The binder covers a helical stretch of its target, where hydrophobic side chains lie beside lysine and arginine, together with the preceding loop and a nearby patch from late in the chain. The target is a HipA N-terminal domain-containing protein from Bacteroides, and the binder is a 92-residue minibinder that meets it with three helices and a loop.

Target sequence: MRELKIFCNHIYAGLLTEHSKQEYTFCYDDGYFINPSLPAISLTLSKSHQSYTSQYLFPFFTNLLPEGANKKIFCRLCKINEEDYFSILSALEIKDMLRS

Starting binder sequence: NSESLYGEFEIPLVDDWHLLFRGLAKVKIDEKEKKVFIQLKSKKEAEKVLKFLKNAKKEIEELLEEGEKEFEEQKKLVEEFIKKVEKVIKNN

The two are predicted to dock like this:
């Protein structure tokens, strides 16, 4: 089980958890969730629900990752399997999501 | 009112290079002009970025030796980035 704290505009928004390679959850922080002034981290992880579960790493997070040549370079540098998206996300330290 | 900067260099907004710097230095993106500014707050931070880039060049060279010819462009870019960081260090 691996966990990653997710921030939005420098404010703690919630916890992304890999329970297994086939089970991921995102759960909004209680305070973040109830505060109407704080945006959802994405349209697909809206604040209509506090918790989400998926068999795959949520597309919102995978869409933040480098692709192509730079993915391969980075994974070689960090000795990460290119298919291990959670490890790539964690190693890039992309944990603070800016909402536009 | 900004934090003091040791130095800064520009890279193009291509191939997600900006994502690889986010854990090392402050990254500012100008979407309109397709430019990325890598802001270094200290000599130590500049040296960390330089080490990262030199290690990335080594991995690119290994990929090229393995026949991954698409990496020629990435080699050119990383060599340019190394020169820019070395210039920042030299000018301070």
């Amino acid at each position: 089980m691996r966990e990653l704290k997710i921030f939005c505009n420098h404010i703690y928004a919630g916890l992304l958890t890999e329970h297994s390679k086939q089970e991921y959850t995102f759960c909004y922080d209680d305070g973040y969730f109830i505060n109407p002034s704080l945006p959802a981290i994405s349209l697909t992880l809206s604040k209509s629900h506090q918790s989400y579960t998926s068999q795959y790493l949520f597309p919102f997070f995978t869409n933040l990752l480098p692709e192509g040549a730079n993915k391969k370079i980075f994974c070689r540098l960090c000795k990460i399997n290119e298919e291990d998206y959670f490890s790539i996300l964690s190693a890039l330290e992309i944990k603070d999501m800016l909402r536009s | 009112n900004s934090e003091s900067l040791y130095g800064e260099f520009e890279i193009p907004l291509v191939d997600d290079w900006h994502l690889l710097f986010r854990g090392l230095a402050k990254v500012k993106i100008d979407e309109k002009e397709k430019k990325v500014f890598i802001q270094l707050k200290s000599k130590k931070e500049a040296e960390k970025v330089l080490k990262f880039l030199k290690n990335a060049k080594k991995e690119i060279e290994e990929l090229l030796e393995e026949g991954e010819k698409e990496f020629e462009e990435q080699k050119k870019l990383v060599e340019e980035f190394i020169k820019k960081v070395e210039k920042v260090i030299k000018n301070n």

All structures and binding effects described here are predicted, not measured. Each trial introduces mutations into the parent, meaning the best binder so far.

## Trial 1: Gly23Trp and Gln74Leu

Binder Gly23, in helix 1, grazes target Leu92 and Glu93, while binder Gln74, in helix 3, rests against target Ala69 and Ile73. With Gly23Trp and Gln74Leu, the complex is predicted to be far less stable. No reliable binding arrangement emerges, so contacts cannot explain the loss, and neither mutation can be singled out.

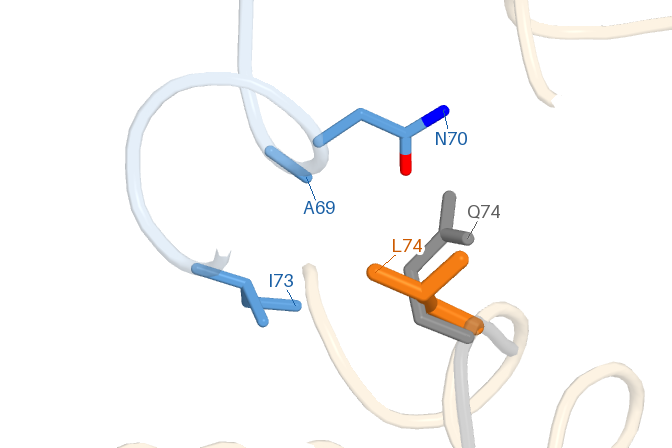
Gln74Leu near target Ala69, Asn70 and Ile73, with the old side chain gray, the new one orange and target residues blue. The close-ups each come from a single predicted structure, whose polar contacts are dashed; a bond that most other predictions lack is treated as absent in the text.

## Trial 2: Asn55Ser

Binder Asn55, in helix 2, only brushes target Leu77. In the Asn55Ser variant, predicted recognition of the target roughly equals the parent's, and the parent is kept. Serine makes equally little contact, suggesting a peripheral position.

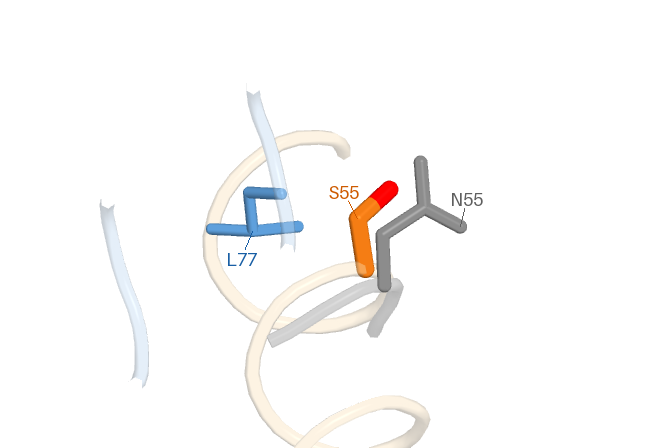
Asn55Ser beside target Leu77.

## Trial 3: Leu63Phe

Binder Leu63, in helix 2, lies against target Lys72 and Arg76. The Leu63Phe variant is predicted to bind far better and becomes the parent. Phenylalanine keeps both contacts and reaches target Ile73, its broad ring probably covering the nonpolar parts of these side chains more fully. Binder Arg22 and Phe52 gain contacts with target Ile94 and Phe74, respectively, although binder Glu59 and Glu62 lose their salt bridges to target Arg76.

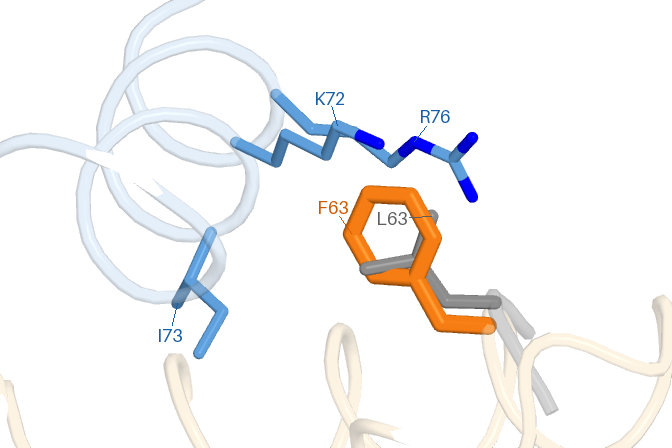
Leu63Phe with target Lys72, Ile73 and Arg76.

## Trial 4: Leu19Lys and Leu20Ile

In binder helix 1, Leu19 contacts target Leu64, Leu65 and Pro66, and Leu20 of the same helix contacts target Pro66, Asn70 and Phe74. With Leu19Lys and Leu20Ile, the modelled complex is about as stable as before, and neither is retained. Lysine hydrogen-bonds to the target backbone at Asn63 and Leu65, while isoleucine misses target Phe74. The gain and loss may cancel.

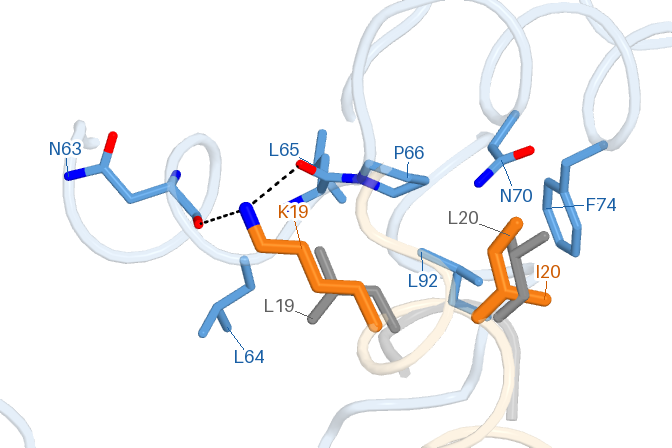
Leu19Lys and Leu20Ile with target Asn63, Leu64, Leu65, Pro66, Asn70, Phe74 and Leu92.

## Trial 5: Leu19Trp

Leu19Trp replaces the binder leucine lying along target Leu64, Leu65 and Pro66. Predicted recognition is far poorer than in the parent. Tryptophan merely skims target Leu64 and Leu92, and binder Asp16 loses its hydrogen bond to the backbone of target Glu67. The rigid ring probably fits this loop poorly and displaces its neighbors.

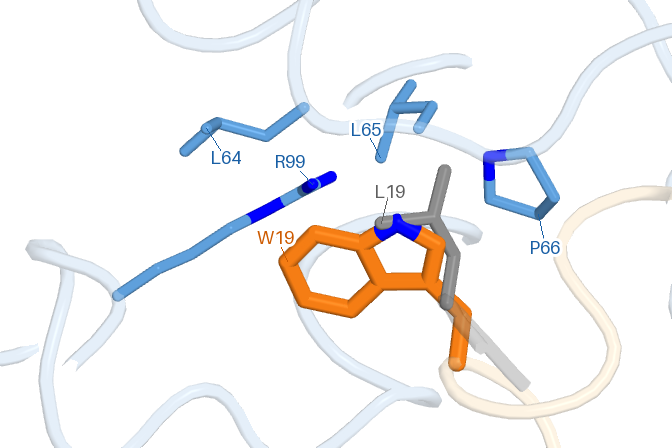
Leu19Trp with target Leu64, Leu65, Pro66 and Arg99.

## Trial 6: Asp16Gly and Phe63Leu

Asp16, in the binder loop, touches target Pro66 and hydrogen-bonds to the backbone of target Glu67. Binder Phe63 covers target Lys72, Ile73 and Arg76. The variant with Asp16Gly and Phe63Leu is expected to bind worse. Glycine loses both aspartate contacts, and leucine falls short of target Ile73. Undoing trial 3 probably contributes, but the effect of glycine is not isolated.

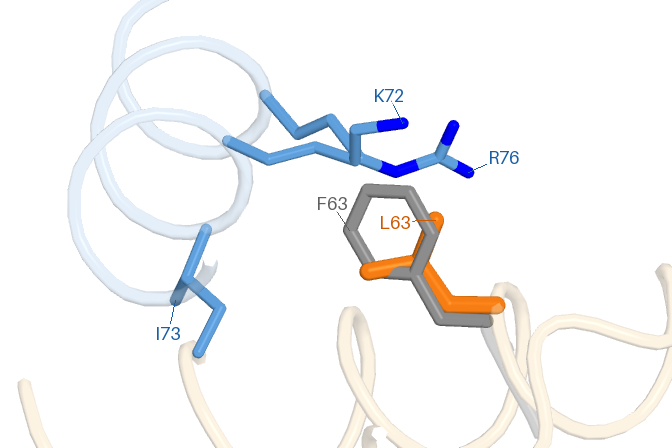
Phe63Leu with target Lys72, Ile73 and Arg76.

## Trial 7: Leu19Tyr and Arg22Lys

Binder Leu19 meets target Leu64, Leu65 and Pro66, and binder Arg22, a helical turn away, meets target Ile94. Adding Leu19Tyr and Arg22Lys makes the computed complex far less stable. The binder cannot be placed with confidence. An aromatic misfit at position 19 would agree with trial 5, though lysine may also contribute.

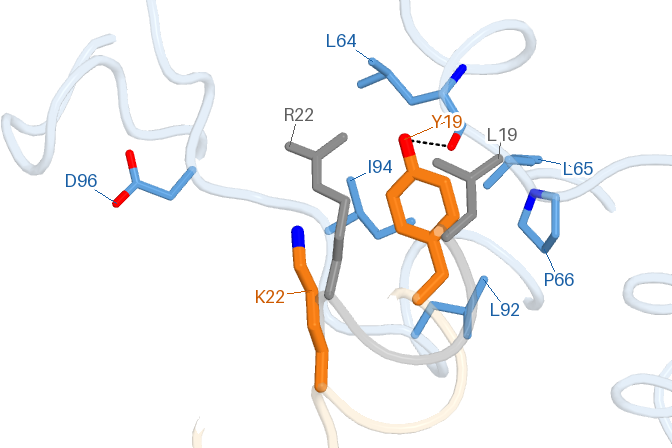
Leu19Tyr and Arg22Lys with target Leu64, Leu65, Pro66, Leu92, Ile94 and Asp96.

## Trial 8: Ile60His

Binder Ile60, in helix 2, sits against target Ile73. In the Ile60His variant, predicted recognition is poorer. Histidine keeps that contact, but binder Gln74 loses target Ile73 and binder Phe52 loses target Phe74. A polar ring seems less suited to this hydrophobic spot than a branched aliphatic chain.

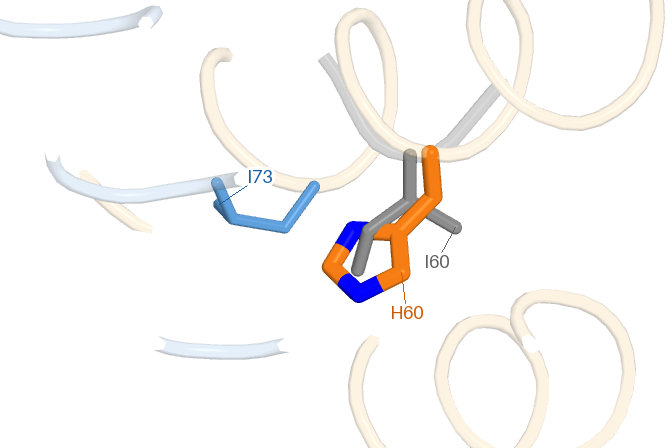
Ile60His beside target Ile73.

## Trial 9: Trp17Ser

Binder Trp17, in helix 1, leans on target Asn70. The Trp17Ser variant is predicted to bind worse. Serine hardly reaches the asparagine, and new hydrogen bonds to it from binder Asp16 and Gln74 apparently fail to offset the lost packing.

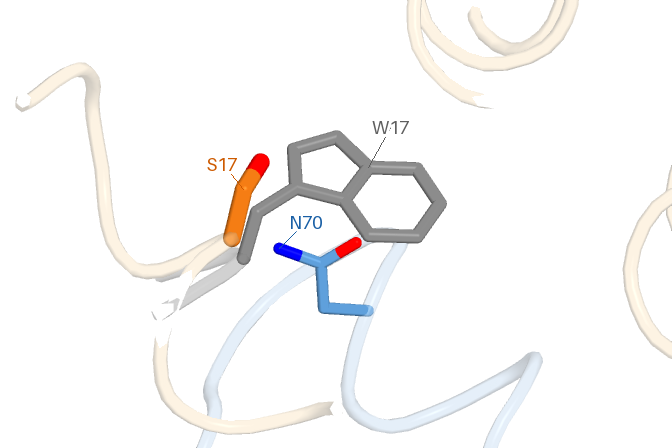
Trp17Ser beside target Asn70.

## Trial 10: Ile60Tyr

Ile60Tyr replaces the binder isoleucine that contacts target Ile73. The complex is expected to be far less stable. No dependable structure is available to show why, but tyrosine may be too large for the space between the helices.

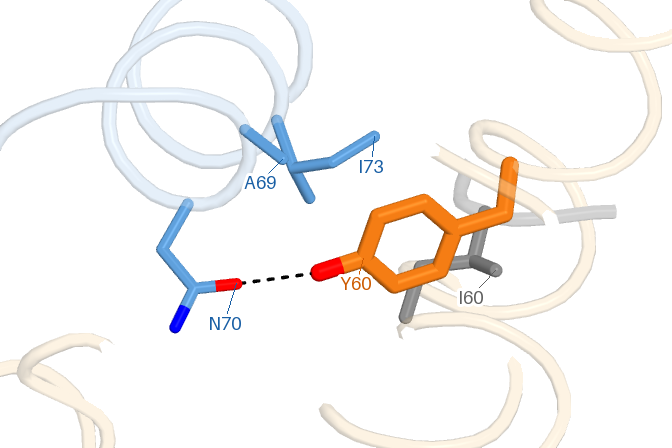
Ile60Tyr with target Ala69, Asn70 and Ile73.

## Trial 11: Gly23Pro and Glu59Val

Binder Gly23 scarcely meets target Leu92 and Glu93, while binder Glu59, in helix 2, contacts target Arg76 and Leu77. With Gly23Pro and Glu59Val, predicted recognition improves, and this variant becomes the parent. Proline packs against both residues that glycine grazed, and valine adds target Ile73 to the glutamate's contacts. Binder Glu62 regains its salt bridge to target Arg76, though some packing is lost elsewhere. Added nonpolar contact at either position could explain the gain.

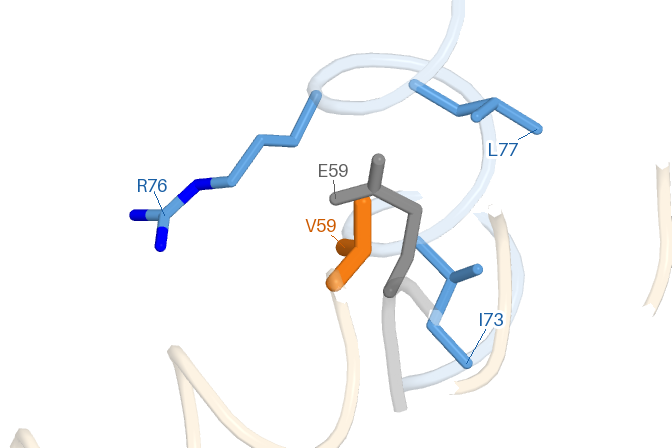
Glu59Val with target Ile73, Arg76 and Leu77.

## Trial 12: Trp17Lys

Trp17Lys exchanges the binder ring resting on target Asn70 for a flexible, charged chain. The variant is predicted to bind about equally and is not carried forward. Lysine both lies against the asparagine and hydrogen-bonds to it. Taken with serine, this suggests that reach matters more here than aromaticity.

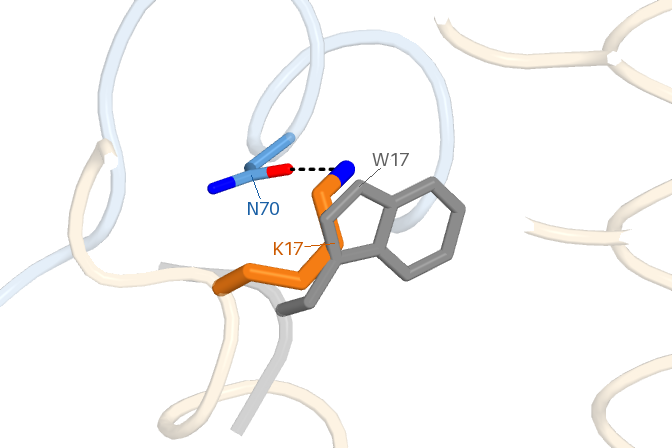
Trp17Lys beside target Asn70.

## Trial 13: Phe52Leu

Binder Phe52, in helix 2, contacts target Leu77. If the binder acquires Phe52Leu, the modelled complex is less stable. The new leucine makes only glancing contact, probably because it is too short to span the gap.

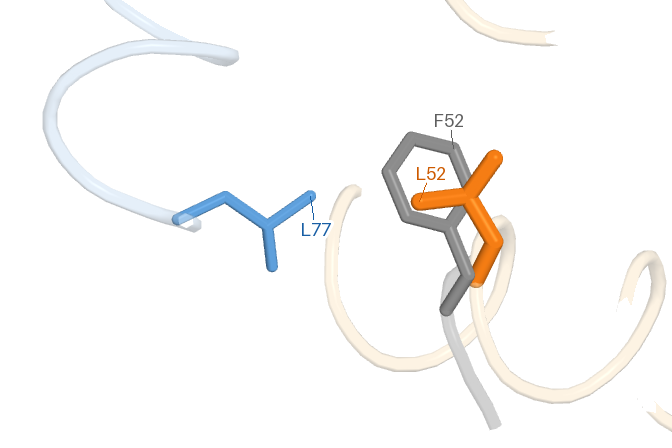
Phe52Leu beside target Leu77.

## Trial 14: Leu20Phe

Binder Leu20 nestles among target Pro66, Asn70 and Phe74. In the Leu20Phe variant, computed recognition is poorer than in the parent. The ring gains target Leu92 but gives up target Pro66, which suggests that leucine's shape suits this hollow better.

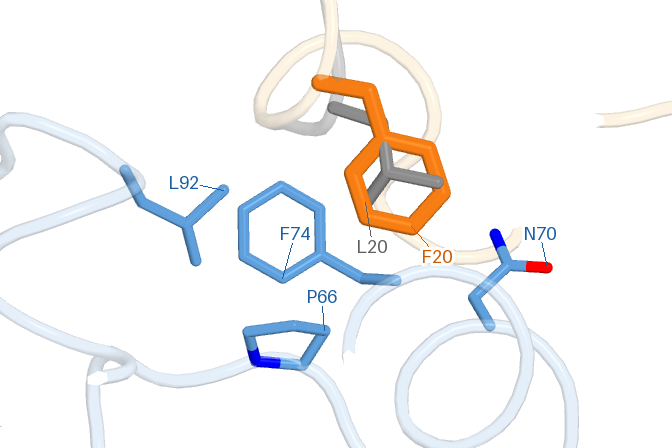
Leu20Phe with target Pro66, Asn70, Phe74 and Leu92.

## Trial 15: Ile60Trp

Ile60Trp enlarges the binder side chain touching target Ile73. The variant is predicted to bind far worse. Tryptophan keeps the contact and binder Phe63 regains it, but binder Phe71 and Gln74 both lose it. The bulky ring may push helix 3 away, consistent with the losses for histidine and tyrosine.

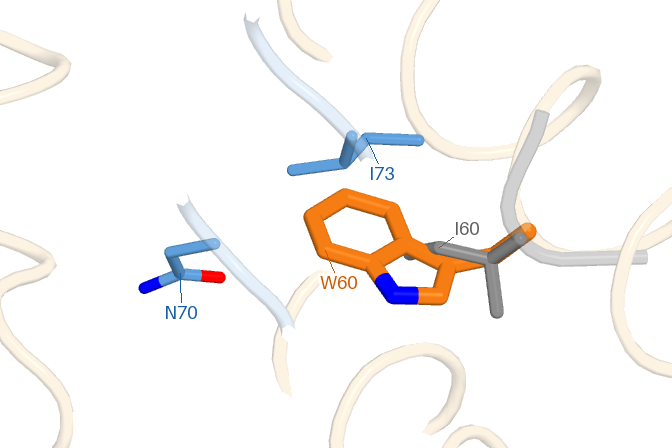
Ile60Trp with target Asn70 and Ile73.

## Trial 16: Pro23Glu and Phe63Gln

Binder Pro23 contacts target Leu92 and Glu93, and binder Phe63 covers target Lys72 and Arg76. With Pro23Glu and Phe63Gln, the complex is expected to be far less stable. Glutamate brings a negative charge close to target Glu93, glutamine largely loses the ring's contacts, and binder Glu66 loses its salt bridge to target Arg76. Repulsion and lost packing may both contribute.

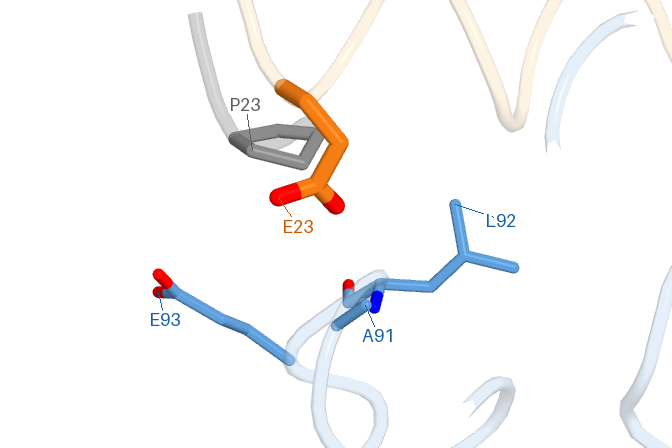
Pro23Glu with target Ala91, Leu92 and Glu93.

## Trial 17: Gln74Glu

Binder Gln74 rests against target Ala69 and Ile73. The Gln74Glu variant is predicted to bind better and becomes the parent. Glutamate has the same partners, so its own contacts do not explain the gain. Nearby adjustments may help: binder Asp16 takes over from binder Asp15 in making a backbone hydrogen bond to target Asn70, and binder Trp17 reaches target Ile73.

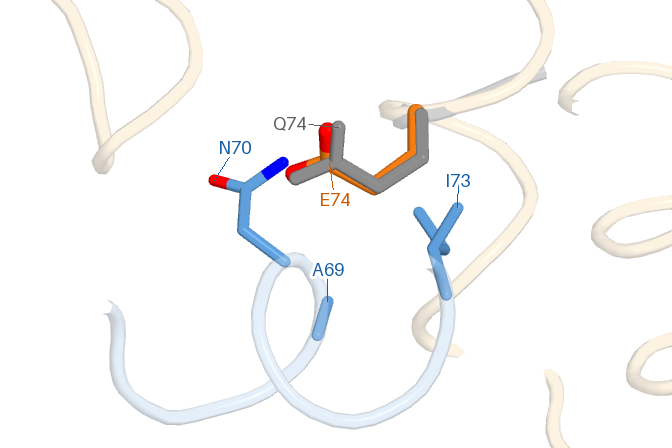
Gln74Glu with target Ala69, Asn70 and Ile73.

## What the predictions favor

The best design carries Gly23Pro, Glu59Val, Leu63Phe and Gln74Glu. Its interface is modelled with confidence, and it is predicted to bind far better than the starting binder.

Final binder sequence: NSESLYGEFEIPLVDDWHLLFRPLAKVKIDEKEKKVFIQLKSKKEAEKVLKFLKNAKKVIEEFLEEGEKEFEEEKKLVEEFIKKVEKVIKNN

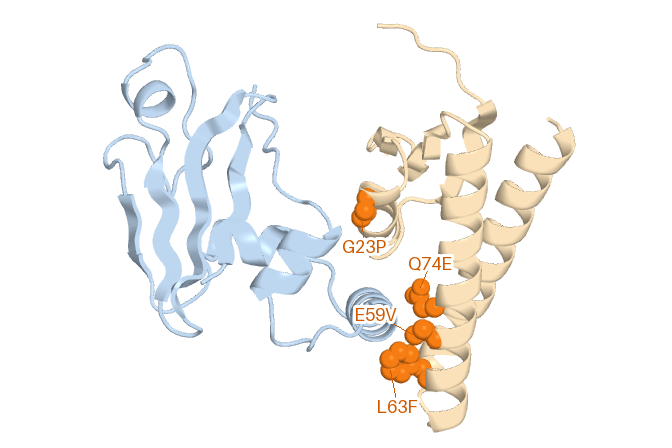
The final complex, with the target pale blue, the binder pale orange and side chains that differ from the start as orange spheres.

The predictions favor close nonpolar packing along the target helix from Ala69 to Leu77. Phenylalanine at binder position 63, over target Lys72 and Arg76, gives the clearest gain, and phenylalanine also outperforms leucine at binder position 52. Binder Val59, Ile60, Phe71 and Glu74 surround target Ile73, with glutamate preferred to glutamine at 74, while binder Glu62 and Glu66 pair with target Arg76.

Around target Pro66 and Asn70, the favored binder keeps Asp16, a long side chain such as tryptophan or lysine at 17, and leucines at 19 and 20, where a lysine and isoleucine pair does about as well. Proline at binder position 23 is favored in combination with valine at 59. The predictions argue against rings at binder positions 19, 20 and especially 60, shortened side chains at 17, 52 and 63, and, less certainly, a negative charge facing target Glu93.